# Nanobody design against ribosome-binding factor A

The target was ribosome-binding factor A (RbfA) from Bacteroidota, a small protein that helps mature the small ribosomal subunit. The sequence shown may be one domain of it.

Target sequence: MSVRQEKFEGIIQQHLADIFQRNPEFVNREFVTISKVEVSPDLGYAKVFLSLIKIQNRAEMLRMVNLQNGQIRKQLASKIRNQARIVPELNFIIDDSLDYAFHMDAVLKKVHDEDERKRNENK

The binder was a nanobody (VHH) of 115 residues, numbered sequentially along the chain rather than by an antibody scheme.

Starting design: EVQLVESGGGLVQAGESLRLSCAASGSNIFIVLWGWYRQPPGKQREGVAAINVNGQTLYAESVKGRFAISKANAKNTVYLQMNSLRPEDTAVYYCKVFSRGRFYWGQGTQVTVSS

Every structure and every ranking on this page was computed; nothing was measured in the laboratory.

In the starting model, all three CDRs met the target. From CDR1, V32 lay against the target's T33, and L33 against its F31 and F102. In CDR2, A50 touched F102, N52 and Q56 hydrogen-bonded to the strand around V32, N54 sat by A17 on a helix, and L58 covered F31 and I53. CDR3 placed F98 on the target's L98, and F103 on L98 and A101. The framework residue Y37 packed against F102 and M104. Much of this surface is nonpolar, with exposed strand backbone running through it.

## 1. N54R and K96F

The first step paired two substitutions. In CDR2, N54 packed on the target's A17, made a side-chain hydrogen bond to the backbone of V32, and used its own backbone to bond with Q21. In CDR3, K96 made only slight contact with A101 and H103.

Predicted affinity fell, and the starting design remained the working design. The model gave no reliable placement for either new side chain. Arginine brings bulk and positive charge to a spot beside a small alanine, which may have suited it poorly, but the pair cannot be separated.

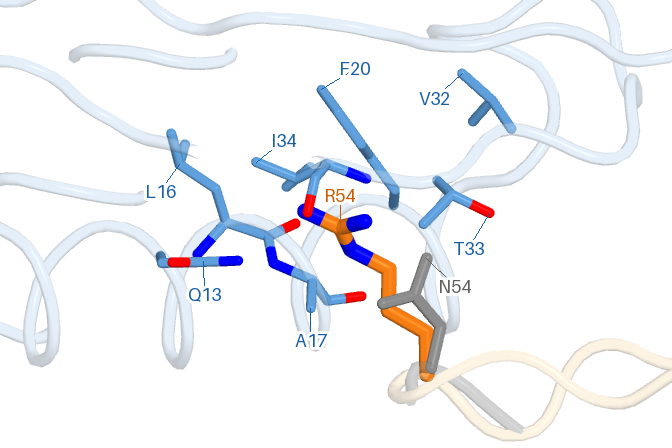
N54R laid onto the earlier design's pose, with the old side chain in gray, the new one in orange and target residues including A17, F20, V32 and T33 in blue. Throughout, dashed lines are the polar contacts of just the one model drawn; a bond that most other predictions lack is treated as absent in the text.

## 2. V32T and F103W

This step changed V32 in CDR1, which rested on the target's T33, and F103 in CDR3, which packed on L98 and A101. Threonine is more polar than valine; tryptophan is larger than phenylalanine.

The double variant was inferior by the score, so the working design did not change. Neither new residue was placed with confidence, so there are no contacts to explain the result or to show which substitution mattered more.

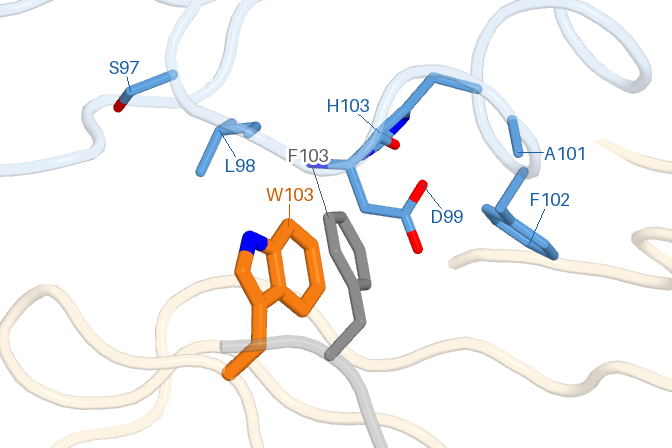
F103W, shown with the target's L98, A101, F102 and H103.

## 3. L33V and Q56N

Both substitutions shortened a side chain. L33 in CDR1 packed between the target's F31 and F102. Q56 in CDR2 packed on F31, and its side chain hydrogen-bonded to the backbone of E30 and V32.

The pair was expected to reduce affinity and was set aside. The modelled positions of V33 and N56 were too uncertain to read. One plausible reason is reach: asparagine keeps the amide of glutamine but is one carbon shorter, so it may not have spanned the same distance.

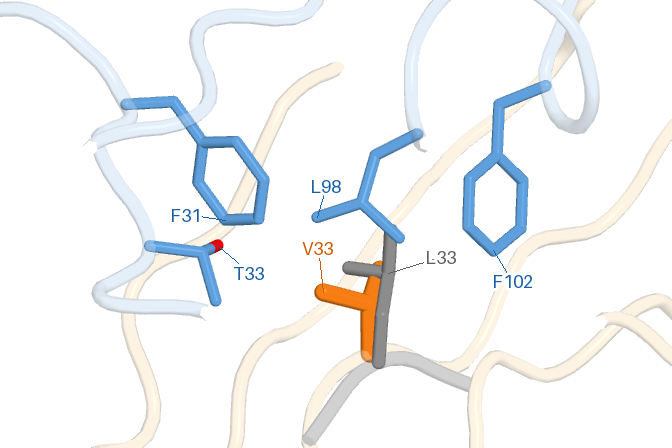
L33V, shown with the target's F31, T33, L98 and F102.

## 4. N52E and F103V

N52 in CDR2 packed on the target's F31 and T33, and its side chain hydrogen-bonded to T33 and to the backbone of V32. F103 again covered L98 and A101. The step put a negatively charged glutamate at 52 and a smaller valine at 103.

The result was a predicted loss, and the working design stayed as it was. The new contacts could not be resolved. Glutamate cannot offer the neutral amide that asparagine has, which may have cost some of the bonding at 52, though the loss of the ring at 103 could equally have contributed.

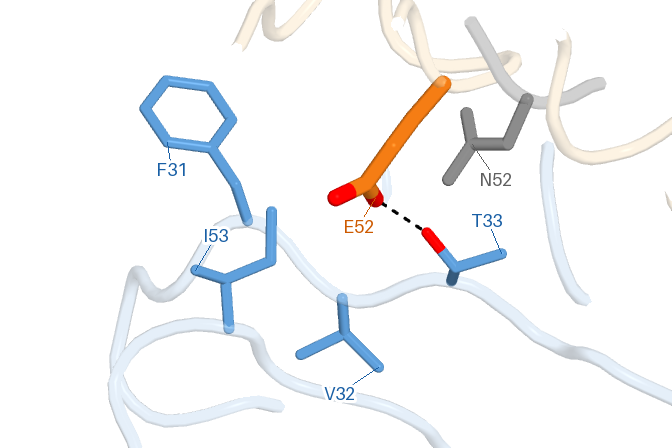
N52E, shown with the target's F31, V32, T33 and I53.

## 5. L58P

This was a single substitution. L58, late in CDR2, packed on the target's F31 and I53. Proline is also nonpolar, but it is smaller and far more rigid.

By the score, the variant was inferior to the working design, which was kept. P58 had no dependable pose. Since nothing else had changed, the predicted loss belongs to this substitution; proline probably filled the space less well than leucine's flexible side chain.

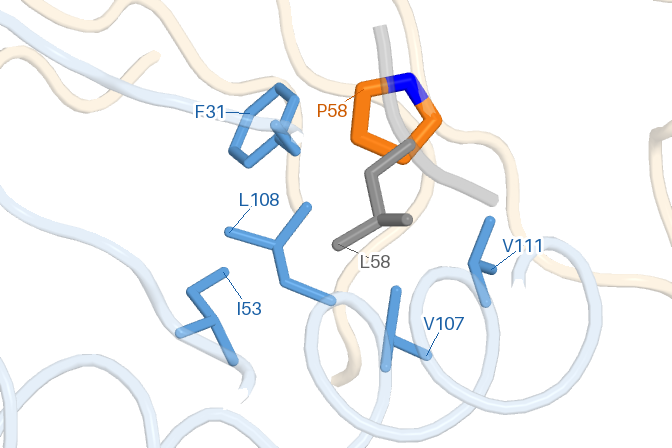
L58P, shown with the target's F31, I53, V107, L108 and V111.

## 6. W34Y and Q56N

Q56N came up again, this time beside W34Y. W34 in CDR1 only grazed the target's F102, whereas Q56 held the backbone of E30 and V32 and packed on F31.

Predicted affinity dropped, and neither substitution was carried forward. The model was unsure of both new side chains. The shorter reach of asparagine remains a possible reason, but both tests of Q56N included a second change.

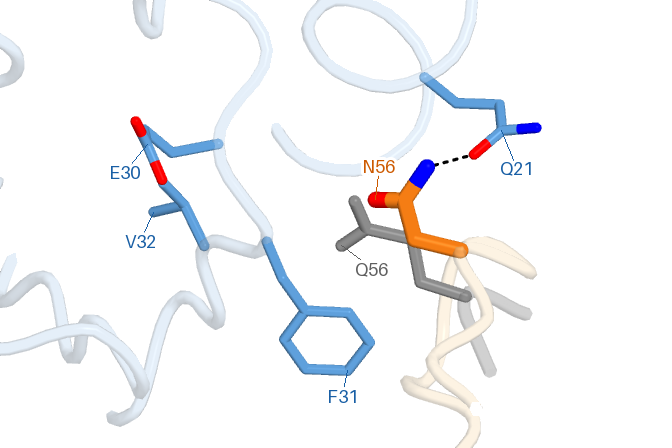
Q56N, shown with the target's Q21, E30, F31 and V32.

## 7. A50I

A50 in CDR2 touched only the target's F102. The substitution to isoleucine kept the position nonpolar and made it considerably larger.

This one was expected to enhance affinity, and A50I became part of the working design. I50 packed on F31, F102 and M104 where alanine had reached F102 alone. The likely reason is simple: more nonpolar surface was buried against nonpolar neighbors.

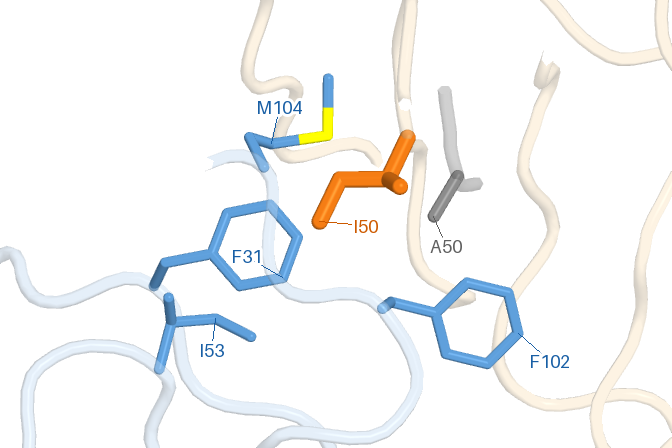
A50I, shown with the target's F31, I53, F102 and M104.

## 8. N54D, L58E and F103M

Three substitutions were made together on the A50I design. N54 now packed on the target's A17, L58 on F31 and I53, and F103 on A101 and F102. The changes introduced two negative charges and replaced an aromatic ring with a flexible methionine.

A large predicted loss followed, and the working design was retained. None of the three new residues had a trustworthy placement. Glutamate at 58 would have set a charge against F31 and I53, a likely handicap, but the step does not show how the loss was shared.

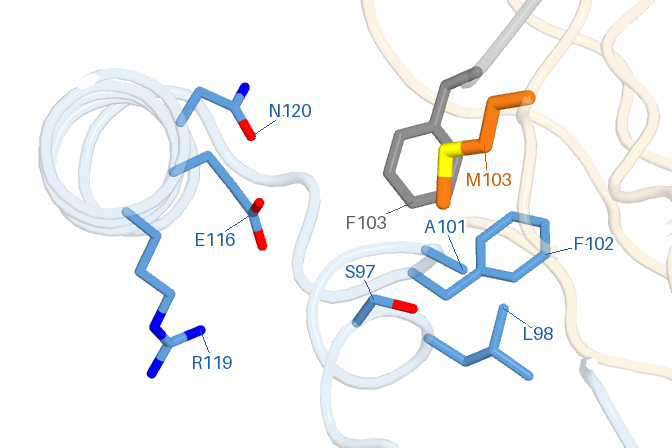
F103M, shown with the target's L98, A101, F102, E116 and R119.

## 9. N54F

Here N54 was changed alone. In the working design it packed on the target's A17; phenylalanine is larger, aromatic and nonpolar.

Predicted affinity declined, so N54 stayed. Yet F54 gained many contacts, packing on A17, F20, Q21, V32, T33 and I34, with a backbone hydrogen bond to Q21. Elsewhere, the binder's V32 lost its packing on T33. The contact list does not account for the poorer ranking, a reminder that more contacts need not mean a better prediction.

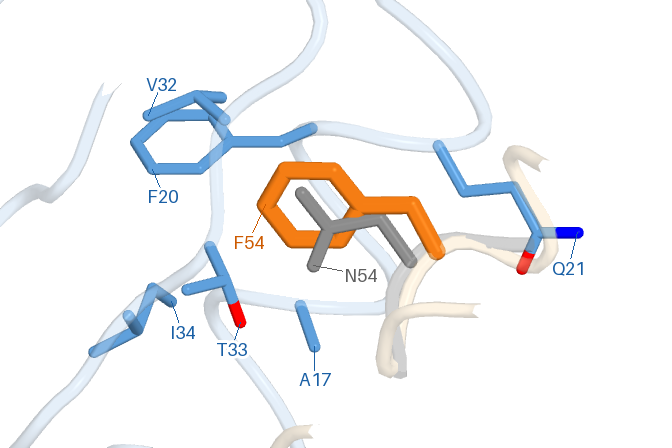
N54F, shown with the target's A17, F20, Q21, V32, T33 and I34.

## 10. L33M, V53A and F98L

This step touched each CDR. L33 packed on the target's F31 and F102, V53 on A17, and F98 on L98 and F102. All three replacements were nonpolar.

The score barely moved, and the working design was left unchanged. M33 kept F102 but not F31, A53 hardly met A17, and the new L98 of the binder still packed on the target's L98. The pose also shifted: Y37 exchanged F102 for packing and a hydrogen bond with D105, while I50 lost F102 and K96 lost a bond to the backbone of A101. Gains and losses may have offset each other.

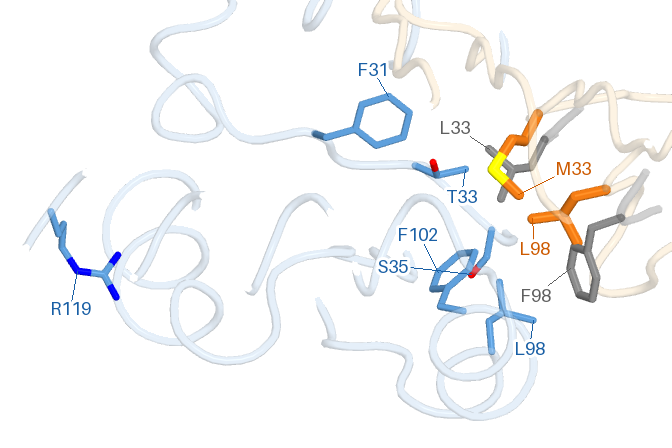
L33M and F98L, shown with the target's F31, T33, S35, L98 and F102.

## 11. Q56H

Q56 was substituted alone this time. Its side chain was still hydrogen-bonded to the backbone of the target's E30 and V32, and it packed on F31. Histidine is polar too, but carries a ring in place of a flexible amide.

By the score the variant was far inferior, and Q56 was kept. H56 could not be placed with confidence. The loss can be assigned to this position, and it is likely that the ring could not replace both of the amide's backbone bonds.

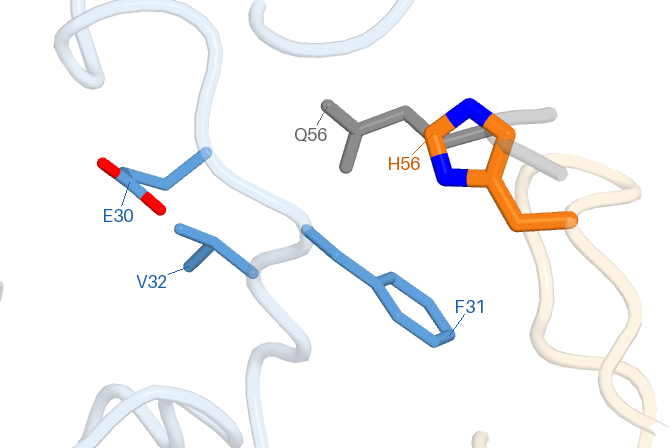
Q56H, shown with the target's E30, F31 and V32.

## 12. W34I and Q56W

W34, which brushed the target's F102, became isoleucine, and Q56, with its bonds to the backbone of E30 and V32, became tryptophan.

The combination brought a predicted loss, leaving the working design in place. Neither new side chain had a clear position in the model. Tryptophan offers a large ring system but no amide, which may again have cost the backbone bonding, although W34I could also have played a part.

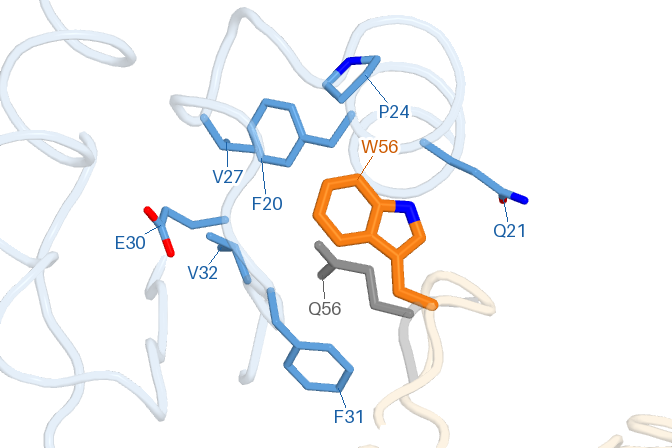
Q56W, shown with the target's F20, Q21, E30, F31 and V32.

## 13. F30L, V32G and G101L

Two substitutions fell in CDR1 and one in CDR3. F30 packed on the target's G10 and Q13, V32 packed on T33, and G101 had no steady contact.

Predicted affinity rose strongly, and all three entered the working design. L101 packed on S35, K36, F49 and D95. L30 met E9 and Q13, and G32 made a backbone hydrogen bond to T33. As the pose shifted, N28 reached E6, I31 formed a backbone hydrogen bond to Q13, and R100 formed a salt bridge with E9. Y37 lost F102, and K96 lost its bond to the backbone of A101. The new contacts of L101 and R100 probably helped, but the three substitutions were never separated.

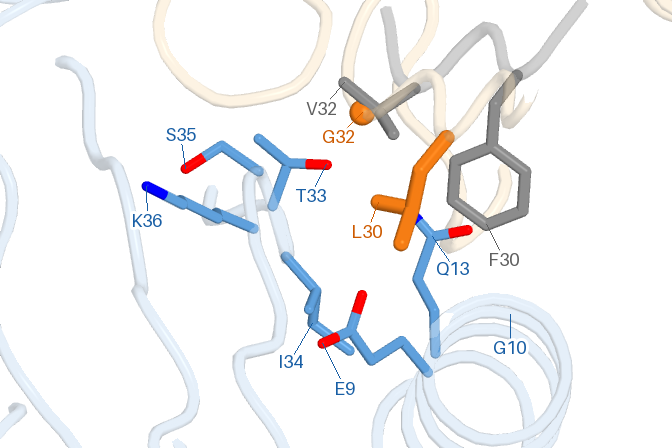
F30L and V32G, shown with the target's E9, Q13, T33, S35 and K36.

## 14. L33M and N54F

Both substitutions had appeared before, but now they met the shifted pose. L33 packed on the target's F31 and F102, while the side chain of N54 hydrogen-bonded to the backbone of V32.

The ranking came out level, and the working design was not updated. M33 packed on F31, T33, I53 and F102. F54 packed on A17, F20, V32 and I34, with a backbone hydrogen bond to Q21. In exchange, Q56 lost its bonds to the backbone of E30 and V32, so added packing may have been balanced by lost polar contacts.

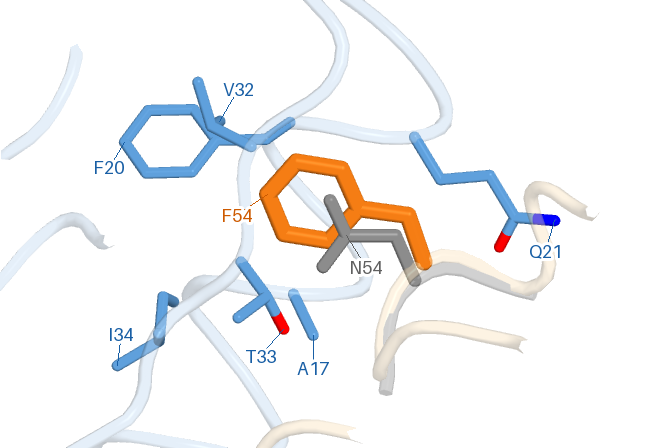
N54F, shown with the target's A17, F20, Q21, V32 and I34.

## 15. L30Y and Y59F

L30 packed on the target's E9 and Q13, and Y59 in CDR2 lightly touched L108. The step added an aromatic ring and hydroxyl at 30 and removed a hydroxyl at 59.

No real change was predicted, and the working design kept L30 and Y59. Y30 packed on E9, G10, Q13 and K36 and hydrogen-bonded to the backbone of V37, while R100 also packed on K36. F59 had no steady contact. Why the extra contacts at 30 brought no advantage is not clear from the model.

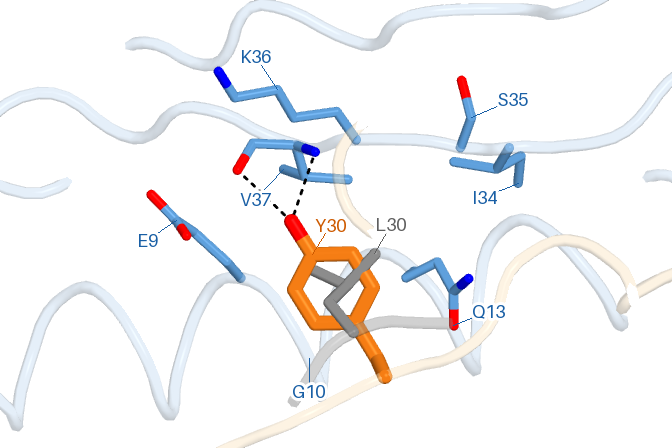
L30Y, shown with the target's E9, Q13, K36 and V37.

## 16. N54F and F98L

N54F returned with a different partner. N54 hydrogen-bonded through its side chain to the backbone of the target's V32, and F98 in CDR3 packed on S35 and L98.

The pair was superior by the score, and both substitutions joined the working design. F54 packed on A17, F20, Q21, V32, T33 and I34, while the binder's new L98 kept the contacts of F98. L33 moved its packing from F31 to I53, and Q56 again lost its bonds to the backbone of E30 and V32. Broad nonpolar packing by F54 is a reasonable explanation, but it depended on context, and the share due to F98L is unknown.

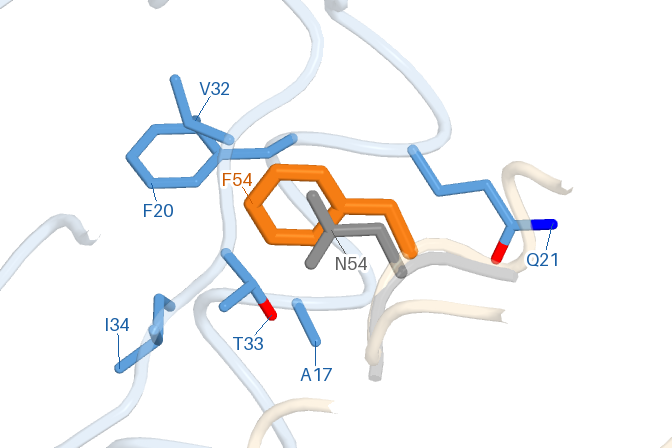
N54F in the shifted pose, shown with the target's A17, F20, Q21, V32 and I34.

## 17. L30Y, F54R and L98F

L30 packed on the target's E9 and Q13, F54 covered A17, F20, Q21, V32, T33 and I34, and the binder's L98 lay on S35 and L98. The step placed tyrosine, arginine and phenylalanine at these positions.

A large drop in predicted affinity resulted, and the working design stood. Y30 added G10, and F98 added S97. R54 hydrogen-bonded to the backbone of F20 and E30 and packed on F20, Q21 and P24, but it gave up A17, V32, T33 and I34. Exchanging a nonpolar ring for a charged chain there probably hurt, though three changes were made at once.

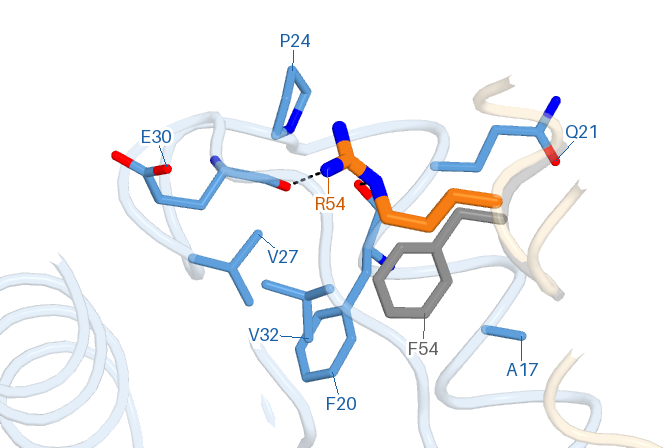
F54R, shown with the target's A17, F20, Q21, P24, E30 and V32.

## The final design

The best design overall was the one reached at step 16. It carried F30L, V32G, A50I, N54F, F98L and G101L, and was predicted to be far better than the start, with a confidently modelled interface.

Final design: EVQLVESGGGLVQAGESLRLSCAASGSNILIGLWGWYRQPPGKQREGVAIINVFGQTLYAESVKGRFAISKANAKNTVYLQMNSLRPEDTAVYYCKVLSRLRFYWGQGTQVTVSS

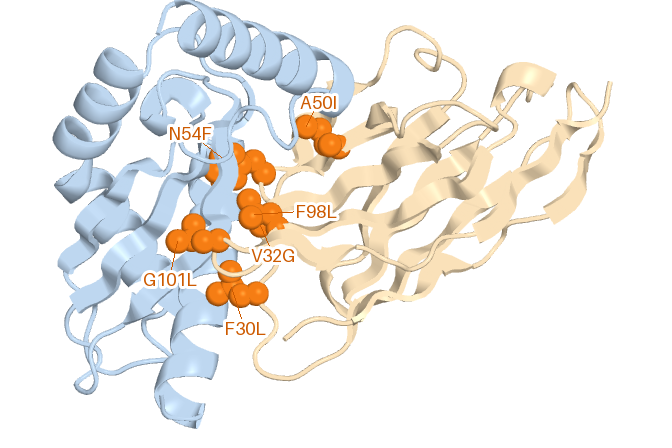
The whole final complex, with the target in pale blue, the binder in pale orange and the side chains that differ from the start as orange spheres.

## What this target wants from a binder

The predictions favor a nonpolar core from CDR2 and CDR1 against the target's F31, I53 and F102. Isoleucine at 50 has the clearest support, because it was tested alone. Leucine at 58 is also worth keeping: proline alone was worse, and glutamate appeared only in a losing trio. At 33, leucine and methionine looked interchangeable in mixed steps.

Position 54 faces A17, F20 and the strand from V32 to I34. Phenylalanine suited it only in the later pose and alongside F98L; alone in the earlier pose, it was worse. Arginine and aspartate there always accompanied losses, but never as single changes.

Position 56 favors glutamine. Histidine alone was much worse, and asparagine and tryptophan failed in pairs. Even so, the final model keeps Q56 without its earlier backbone bonds, so its packing on F31 may matter too.

In CDR3, the predictions favor leucine at 101, packed on K36, F49 and D95, with R100 paired to E9. That advice rests on a group of three substitutions. Phenylalanine at 103 is the safer choice, since tryptophan, valine and methionine each appeared only in losing combinations. Leucine at 98 belongs to the best design, but its own effect remains open.

The main things to avoid are charge against the nonpolar patch, rigidity at 58, and judging a substitution by its number of contacts alone.